# Mutating a helical minibinder against a VapC45 PIN-like protein

A tyrosine stood out at the binding site on the target, a VapC45 PIN-like domain-containing protein. Its ring lay against helix 3 of the 66-residue starting minibinder, on a helical surface of nonpolar and charged side chains. All structures and binding changes here were computed by a predictive model, and none was measured.

Target sequence: MKVMVDNDLPPRLARVLHIIFEDEGDEIVALRDKFGRANLKDEEWIRELATEGRWAVLSADKRIAKQRPSRELFIGAGLVGFFFPPSLQKQALYRQAARVISLWPDIRDQVRLNANGCFEMPSKGRRFRQIGR

Starting binder: MSDFEEFKKYLMERIKENIKDPDSIKEVARMVLKYFRRNKKVEAAEEFLEFFLEKALPFIDKMEKN

Here is the predicted structure of the unmutated complex.
């Protein structure tokens, strides 16, 4: 599974996840490390990921999923997005990482079962909610 | 004593021995993940992941040098 961590999340989150999951065949990269700069607009990295195919995205910017033009661009690119709730976005890195790691099997299942989509990560439990349609 | 409490004790000993060694961090994380998948105790393991990561994060940047 290929996963990119958006600029709204700490780049160190990508590093932690990659260290843990690379042995399972996963690749996790921060946006700034993948593209060599941090100031890409959403349209730019969405289109680039579309050309590579089969990317999932972790982000804290739910506007991507809530605003129809950006959501349609994201979904049309064949991406699967997982968006942090505010309660998780405000937590320290080690708590964010622990939450993502504990949900990793469910994230893999969502990516395997969905060609695209935007999902909000649960702050508790394991149920993902789809954002928009 | 439950299997989970034994794993907790074992993990605490591994953290004490390995937290200053960046090359050992990946092995400890792999043991935690293996326990997770085998025992399906996500909530309890998440608490120990938080504990482990809080102690291990200062050393993770050093792993990139190896």
């Amino acid at each position: 599974m290929k996963v990119m961590v958006d600029n709204d999340l700490p780049p160190r989150l990508a590093r932690v996840l990659h260290i843990i999951f690379e042995d399972e065949g996963d690749e996790i990269v921060a946006l700034r490390d993948k593209f060599g700069r941090a100031n890409l607009k959403d349209e730019e990295w969405i289109r680039e990921l579309a050309t590579e195919g089969r990317w999932a995205v972790l982000s804290a910017d739910k506007r991507i999923a809530k605003q129809r033009p950006s959501r349609e661009l994201f979904i049309g690119a064949g991406l699967v997005g997982f968006f942090f709730p505010p309660s998780l976005q405000k937590q320290a890195l080690y708590r964010q990482a622990a939450r993502v790691i504990s949900l990793w099997p469910d994230i893999r299942d969502q990516v395997r079962l969905n060609a695209n989509g935007c999902f909000e990560m649960p702050s508790k439990g394991r149920r993902f909610r789809q954002i928009g349609r | 004593m439950s299997d989970f409490e034994e794993f907790k004790k074992y993990l605490m000993e591994r953290i004490k021995e390995n937290i200053k060694d960046p090359d050992s961090i990946k092995e400890v994380a792999r043991m935690v993940l293996k326990y997770f998948r085998r025992n399906k105790k996500v909530e309890a393991a998440e608490e120990f992941l938080e504990f482990f990561l809080e102690k291990a994060l200062p050393f993770i940047d050093k792993m990139e040098k190896n």

Each candidate was compared with its parent, the best design up to that point. All mutations were in the binder.

## Candidate 1: K26Y/R37N

K26Y/R37N was predicted to impair binding and was dropped. On binder helix 2, K26 had formed a salt bridge with target E22, and R37 with target E24. The candidate could not be placed reliably, possibly because neutral side chains could not pair with that acidic patch.

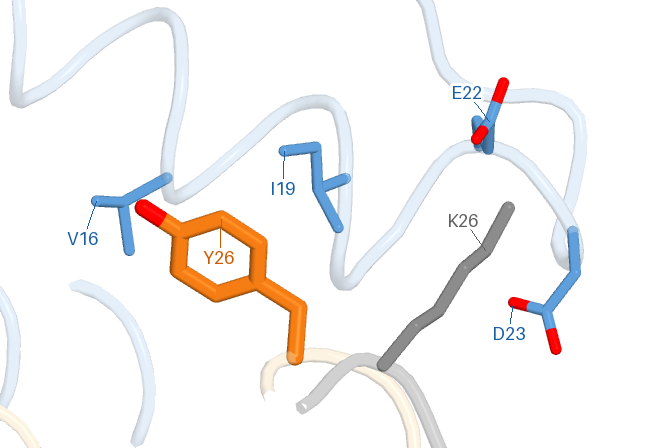
K26Y near target V16, I19, E22 and D23, with the old side chain gray, the new one orange and target residues blue. Dashes in these pictures mark polar contacts in a single prediction; the text follows the consensus of the predictions, so the two can differ.

## Candidate 2: R30K/F48I

R30K/F48I was predicted to be beneficial and became the parent. Lysine preserved the salt bridge from helix 2 to target D23, while position 48 on helix 3 had no lasting target contact before or after. Elsewhere, binder L53 reached target I101, and E64 replaced D61 as the binder's partner for target R15. The benefit may have been indirect, and neither mutation could be credited alone.

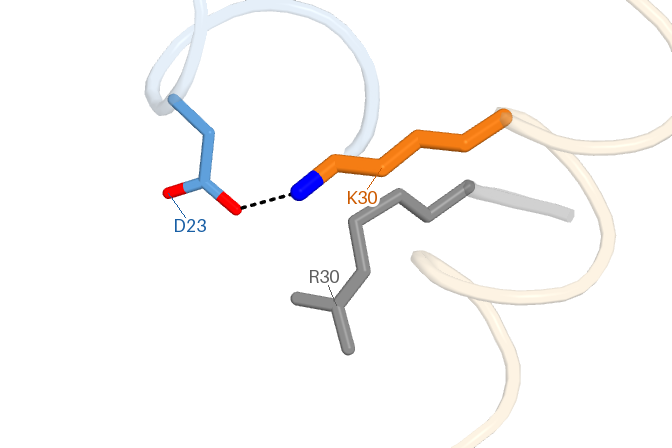
R30K beside target D23.

## Candidate 3: V42N/E46Q/E54M

Predicted binding improved with V42N/E46Q/E54M, and all three were carried forward. The binder's loop residue 42 left target R126, and position 46 gave up its salt bridge to target R99 and hydrogen bond to target S102. Binder M54 lay against target Y94, as the glutamate had. Methionine may have suited the ring better, though its effect was not isolated. Farther along helix 3, L57 gained contact with target R12 and V16, and binder I60 with target R12.

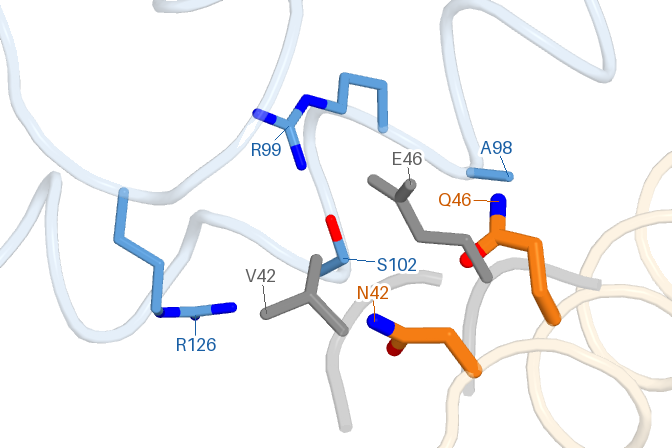
E46Q and V42N with target A98, R99, S102 and R126.

## Candidate 4: K26E/L49Q/M54F

K26E/L49Q/M54F was predicted to be strongly deleterious, so the parent stayed. No dependable complex emerged. Binder K26 had paired with target E22 and D23, which would probably repel a glutamate. Binder L49 had covered target A98 and I101, a nonpolar surface likely to suit glutamine poorly.

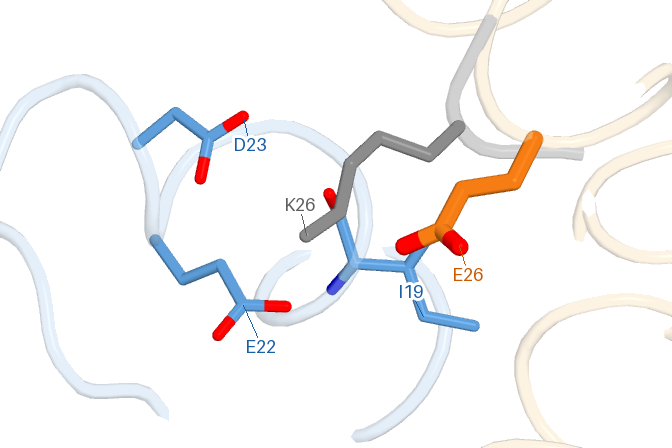
K26E, overlaid on the parent's pose, with target I19, E22 and D23.

## Candidate 5: K26M/E64Y

K26M/E64Y was predicted to impair binding severely and was set aside. Methionine still touched target I19 but lost the salt bridges to target E22 and D23. Tyrosine rested on target R15 and I19 without the glutamate's bridge to R15. Packing apparently did not compensate for the lost charge pairs.

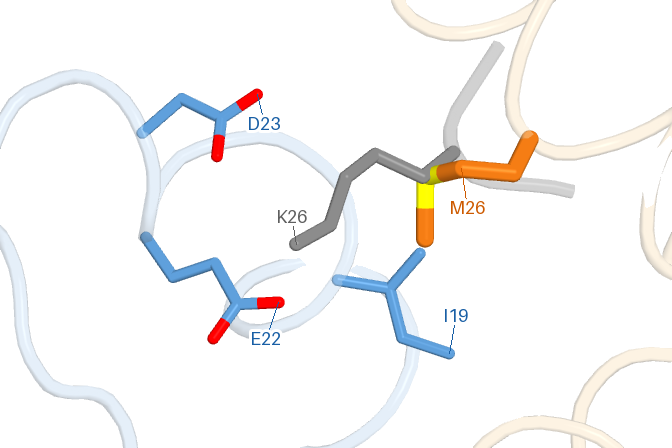
K26M with target I19, E22 and D23.

## Candidate 6: F52W/L57E/I60D

F52W/L57E/I60D greatly impaired predicted binding and was discarded. Its placement was uncertain. In the parent, binder F52 had only grazed target I20, but L57 had sat among target R12, V16, L93 and Y94, and binder I60 against target R12, R15 and V16. Burying carboxylates there was probably costly despite the nearby arginines.

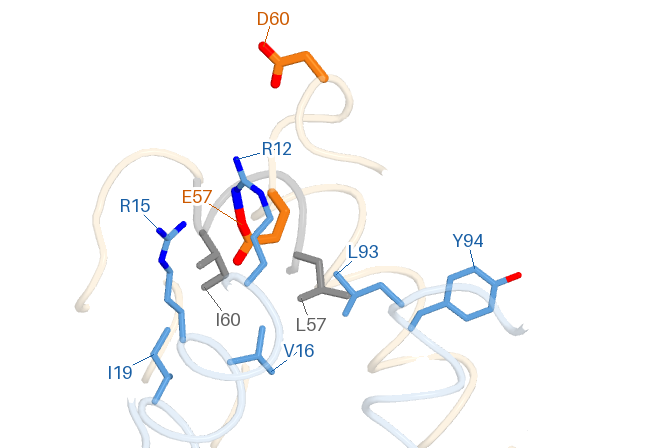
L57E and I60D with target R12, R15, V16, I19, L93 and Y94.

## Candidate 7: P22E/V28I

P22E/V28I, both on helix 2, was predicted to improve binding and became the parent. Binder E22 settled against target I19, which proline had only brushed, while position 28 made no steady target contact in either form. The longer glutamate may have fitted better, although isoleucine could have helped within the binder.

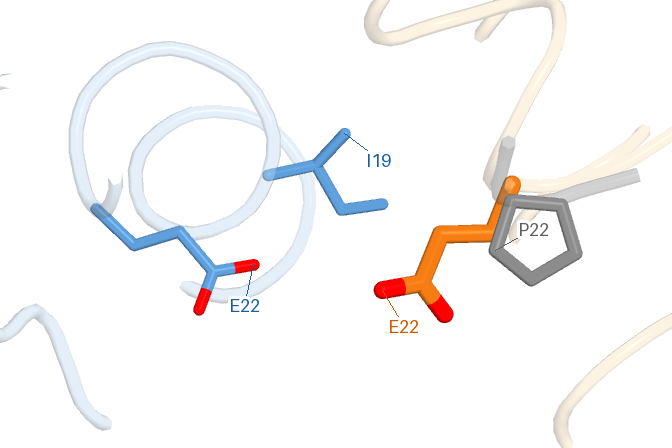
Binder mutation P22E with target I19 and E22.

## Candidate 8: L57D/E64W

For L57D/E64W, the prediction was strongly deleterious, and the parent was retained. Aspartate formed a salt bridge with target R12 but abandoned leucine's packing against target V16, L93 and Y94. Tryptophan reached target P11 and R15 from a position that was disengaged in this parent. The new contacts seemed a poor exchange for the leucine's hydrophobic fit.

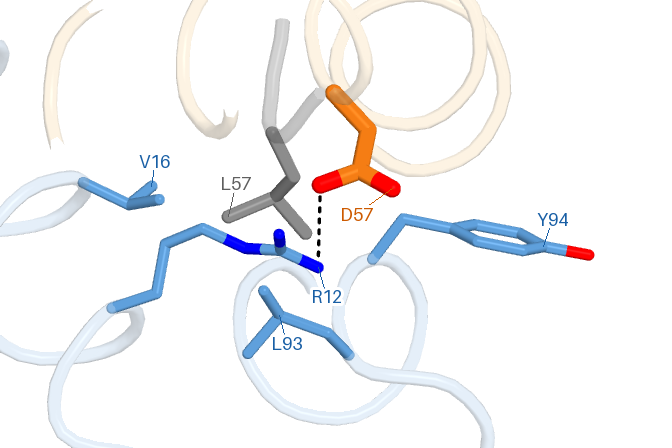
L57D with target R12, V16, L93 and Y94.

## Candidate 9: F36Y/L53F/E64F

F36Y/L53F/E64F was predicted to impair binding sharply and was not kept. Yet each mutation added contacts: Y36 hydrogen-bonded to the backbone of target S102, F53 extended to target V16 and I20, and F64 met target R15. Meanwhile, binder K26 lost its bridge to target D23, and binder L57 left target V16. The larger side chains may have displaced more useful interactions.

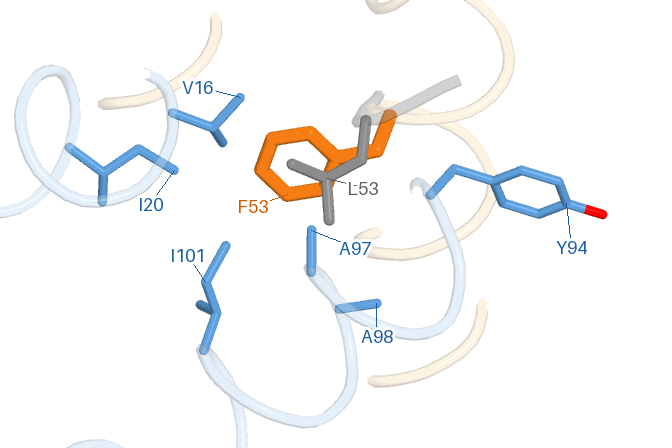
L53F with target V16, I20, Y94, A97, A98 and I101.

## Candidate 10: L33G/L49F/E50D/L53F

L33G/L49F/E50D/L53F was predicted to be highly deleterious and was dropped. Without a credible complex, only the parent offered clues. Glycine removed the side chain that had covered target I20 and F21, and aspartate shortened the one paired with target R95. The phenylalanines may have crowded target A98 and I101, where leucines had fitted.

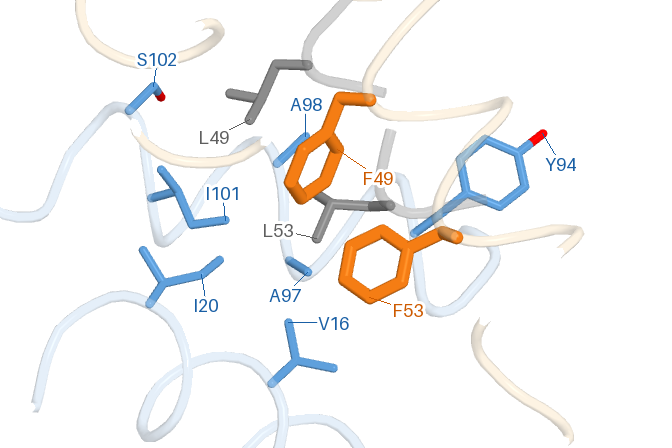
L53F and L49F with target V16, I20, Y94, A97, A98, I101 and S102.

## Candidate 11: A29F/L49W/L57V

With A29F/L49W/L57V, predicted binding was heavily impaired, leaving the parent in place. Valine retained only target Y94 from leucine's contacts. Binder F29 met target I20 and F21, and binder W49 reached target S102, while binder L33 and F36 lost those same partners. The added bulk appeared to displace neighbours as the smaller valine left surface uncovered.

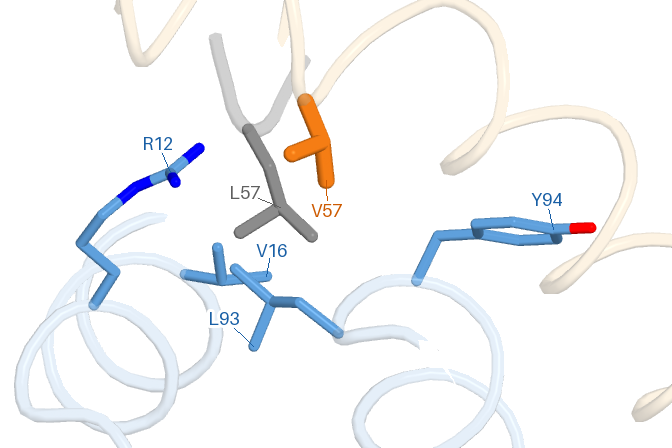
L57V with target R12, V16, L93 and Y94.

## Candidate 12: K26I/K30Y

K26I/K30Y was predicted to impair binding greatly and was discarded. Both lysines had paired with target D23, and binder K26 also with target E22. No reliable bound arrangement was found, consistent with a need for positive charge on helix 2.

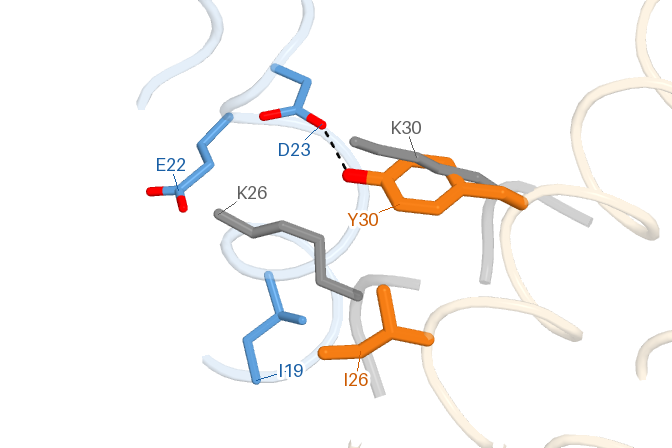
K26I and K30Y with target I19, E22 and D23.

## Candidate 13: E50V/F52L/E64D

E50V/F52L/E64D gave a strongly deleterious prediction and was set aside. Its position on the target was unresolved. Binder E50 had touched target Y94 and paired with target R95, whereas binder F52 and E64 had made little or no contact. Losing E50 was a plausible cause, but F52L could also have disturbed the binder's own packing.

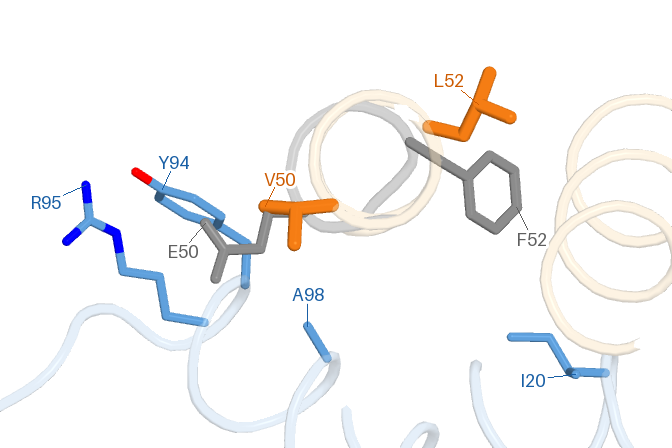
E50V and F52L, overlaid on the parent's pose, with target I20, Y94, R95 and A98.

## Candidate 14: E22L/K40F

E22L/K40F was predicted to be deleterious, and the parent stood. Leucine kept the contact with target I19, and phenylalanine in the binder's loop replaced a like-charge approach to target R126 with packing. These local changes did not explain the result, though binder K26 also lost its bridge to target D23.

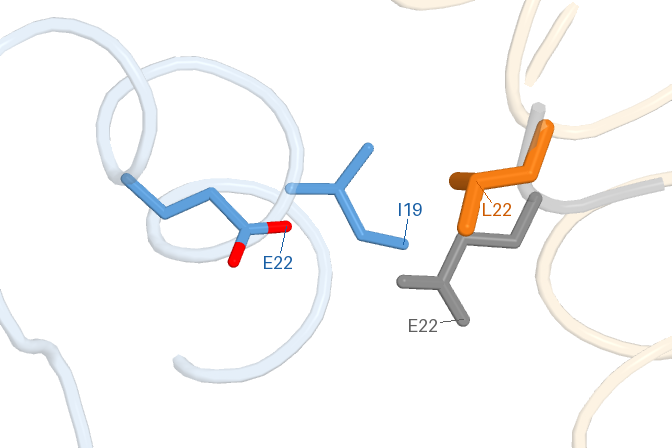
Binder mutation E22L with target I19 and E22.

## Candidate 15: E22I/E50V

E22I/E50V severely impaired modelled binding and was dropped. The candidate had no trustworthy placement. Binder E22 had rested on target I19, and binder E50 had engaged target Y94 and R95. Both replacements removed charge and introduced beta-branched side chains, which may have weakened the helices.

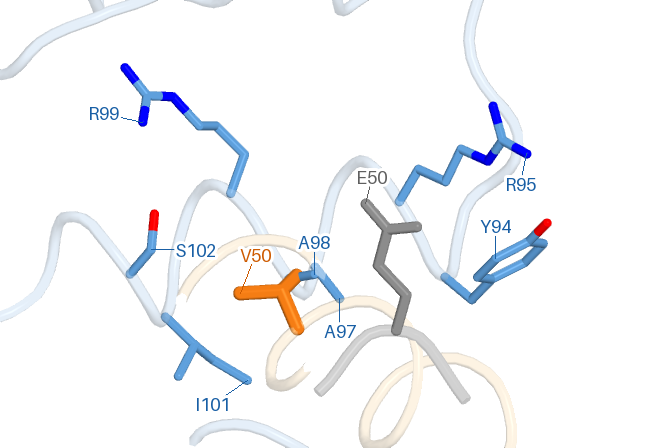
E50V, overlaid on the parent's pose, with target Y94, R95, A98 and their neighbours.

## Candidate 16: M1S/K8A/I60L/D61E

M1S/K8A/I60L/D61E was predicted to improve binding and was kept. Binder positions 1 and 8 stayed out of the interface. Leucine at 60 retained target R15, V16 and I19 but released R12. The longer acid at 61 added a salt bridge to that arginine, while binder E64 hydrogen-bonded to its backbone and touched target P11. A better fit around target R12 was a plausible explanation, although no mutation was tested alone.

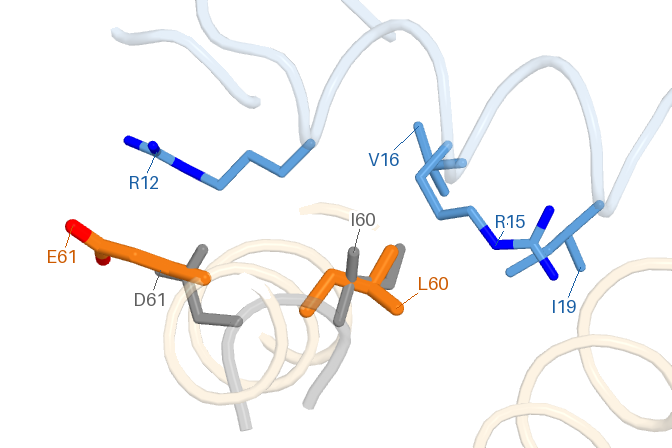
I60L and D61E with target R12, R15, V16 and I19.

## The resulting design

Candidate 16 was the best overall and was predicted to bind far better than the start. It carried M1S/K8A/P22E/V28I/R30K/V42N/E46Q/F48I/E54M/I60L/D61E, and its interface was modelled with confidence.

Final binder: SSDFEEFAKYLMERIKENIKDEDSIKEIAKMVLKYFRRNKKNEAAQEILEFFLMKALPFLEKMEKN

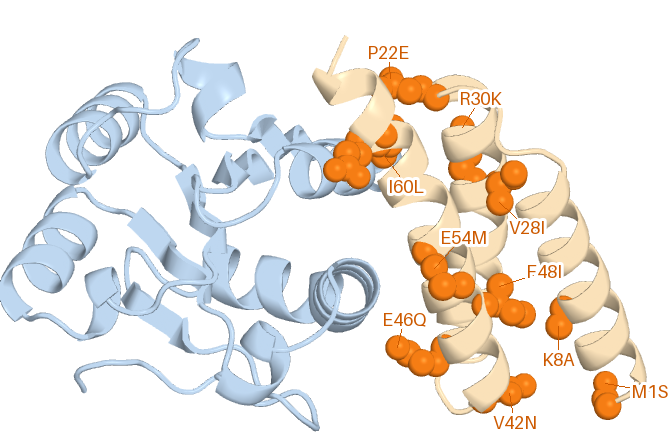
The final complex, with the target pale blue, the binder pale orange and side chains that differ from the start as orange spheres.

## What this target wants from a binder

The predictions favored medium-sized hydrophobic side chains along binder helix 3. L49 and L53 covered target A98 and I101, M54 and L57 met target Y94, and L60 lay on target V16 and I19. From helix 2, L33 covered target F21.

Around that core, they favored complementary charges: binder K26, K30 and R37 facing target E22, D23 and E24, and binder glutamates at 22 and 61 facing target R15 and R12, respectively. Binder E50, beside target Y94, and binder E64, at the backbone of target R12, were present in every parent.

Because mutations came in groups, these preferences remained inferences. The predictions argued against neutralizing the basic face of helix 2, putting acids at binder positions 57 or 60, shortening L57, or crowding the core with aromatic rings, even when those rings added contacts.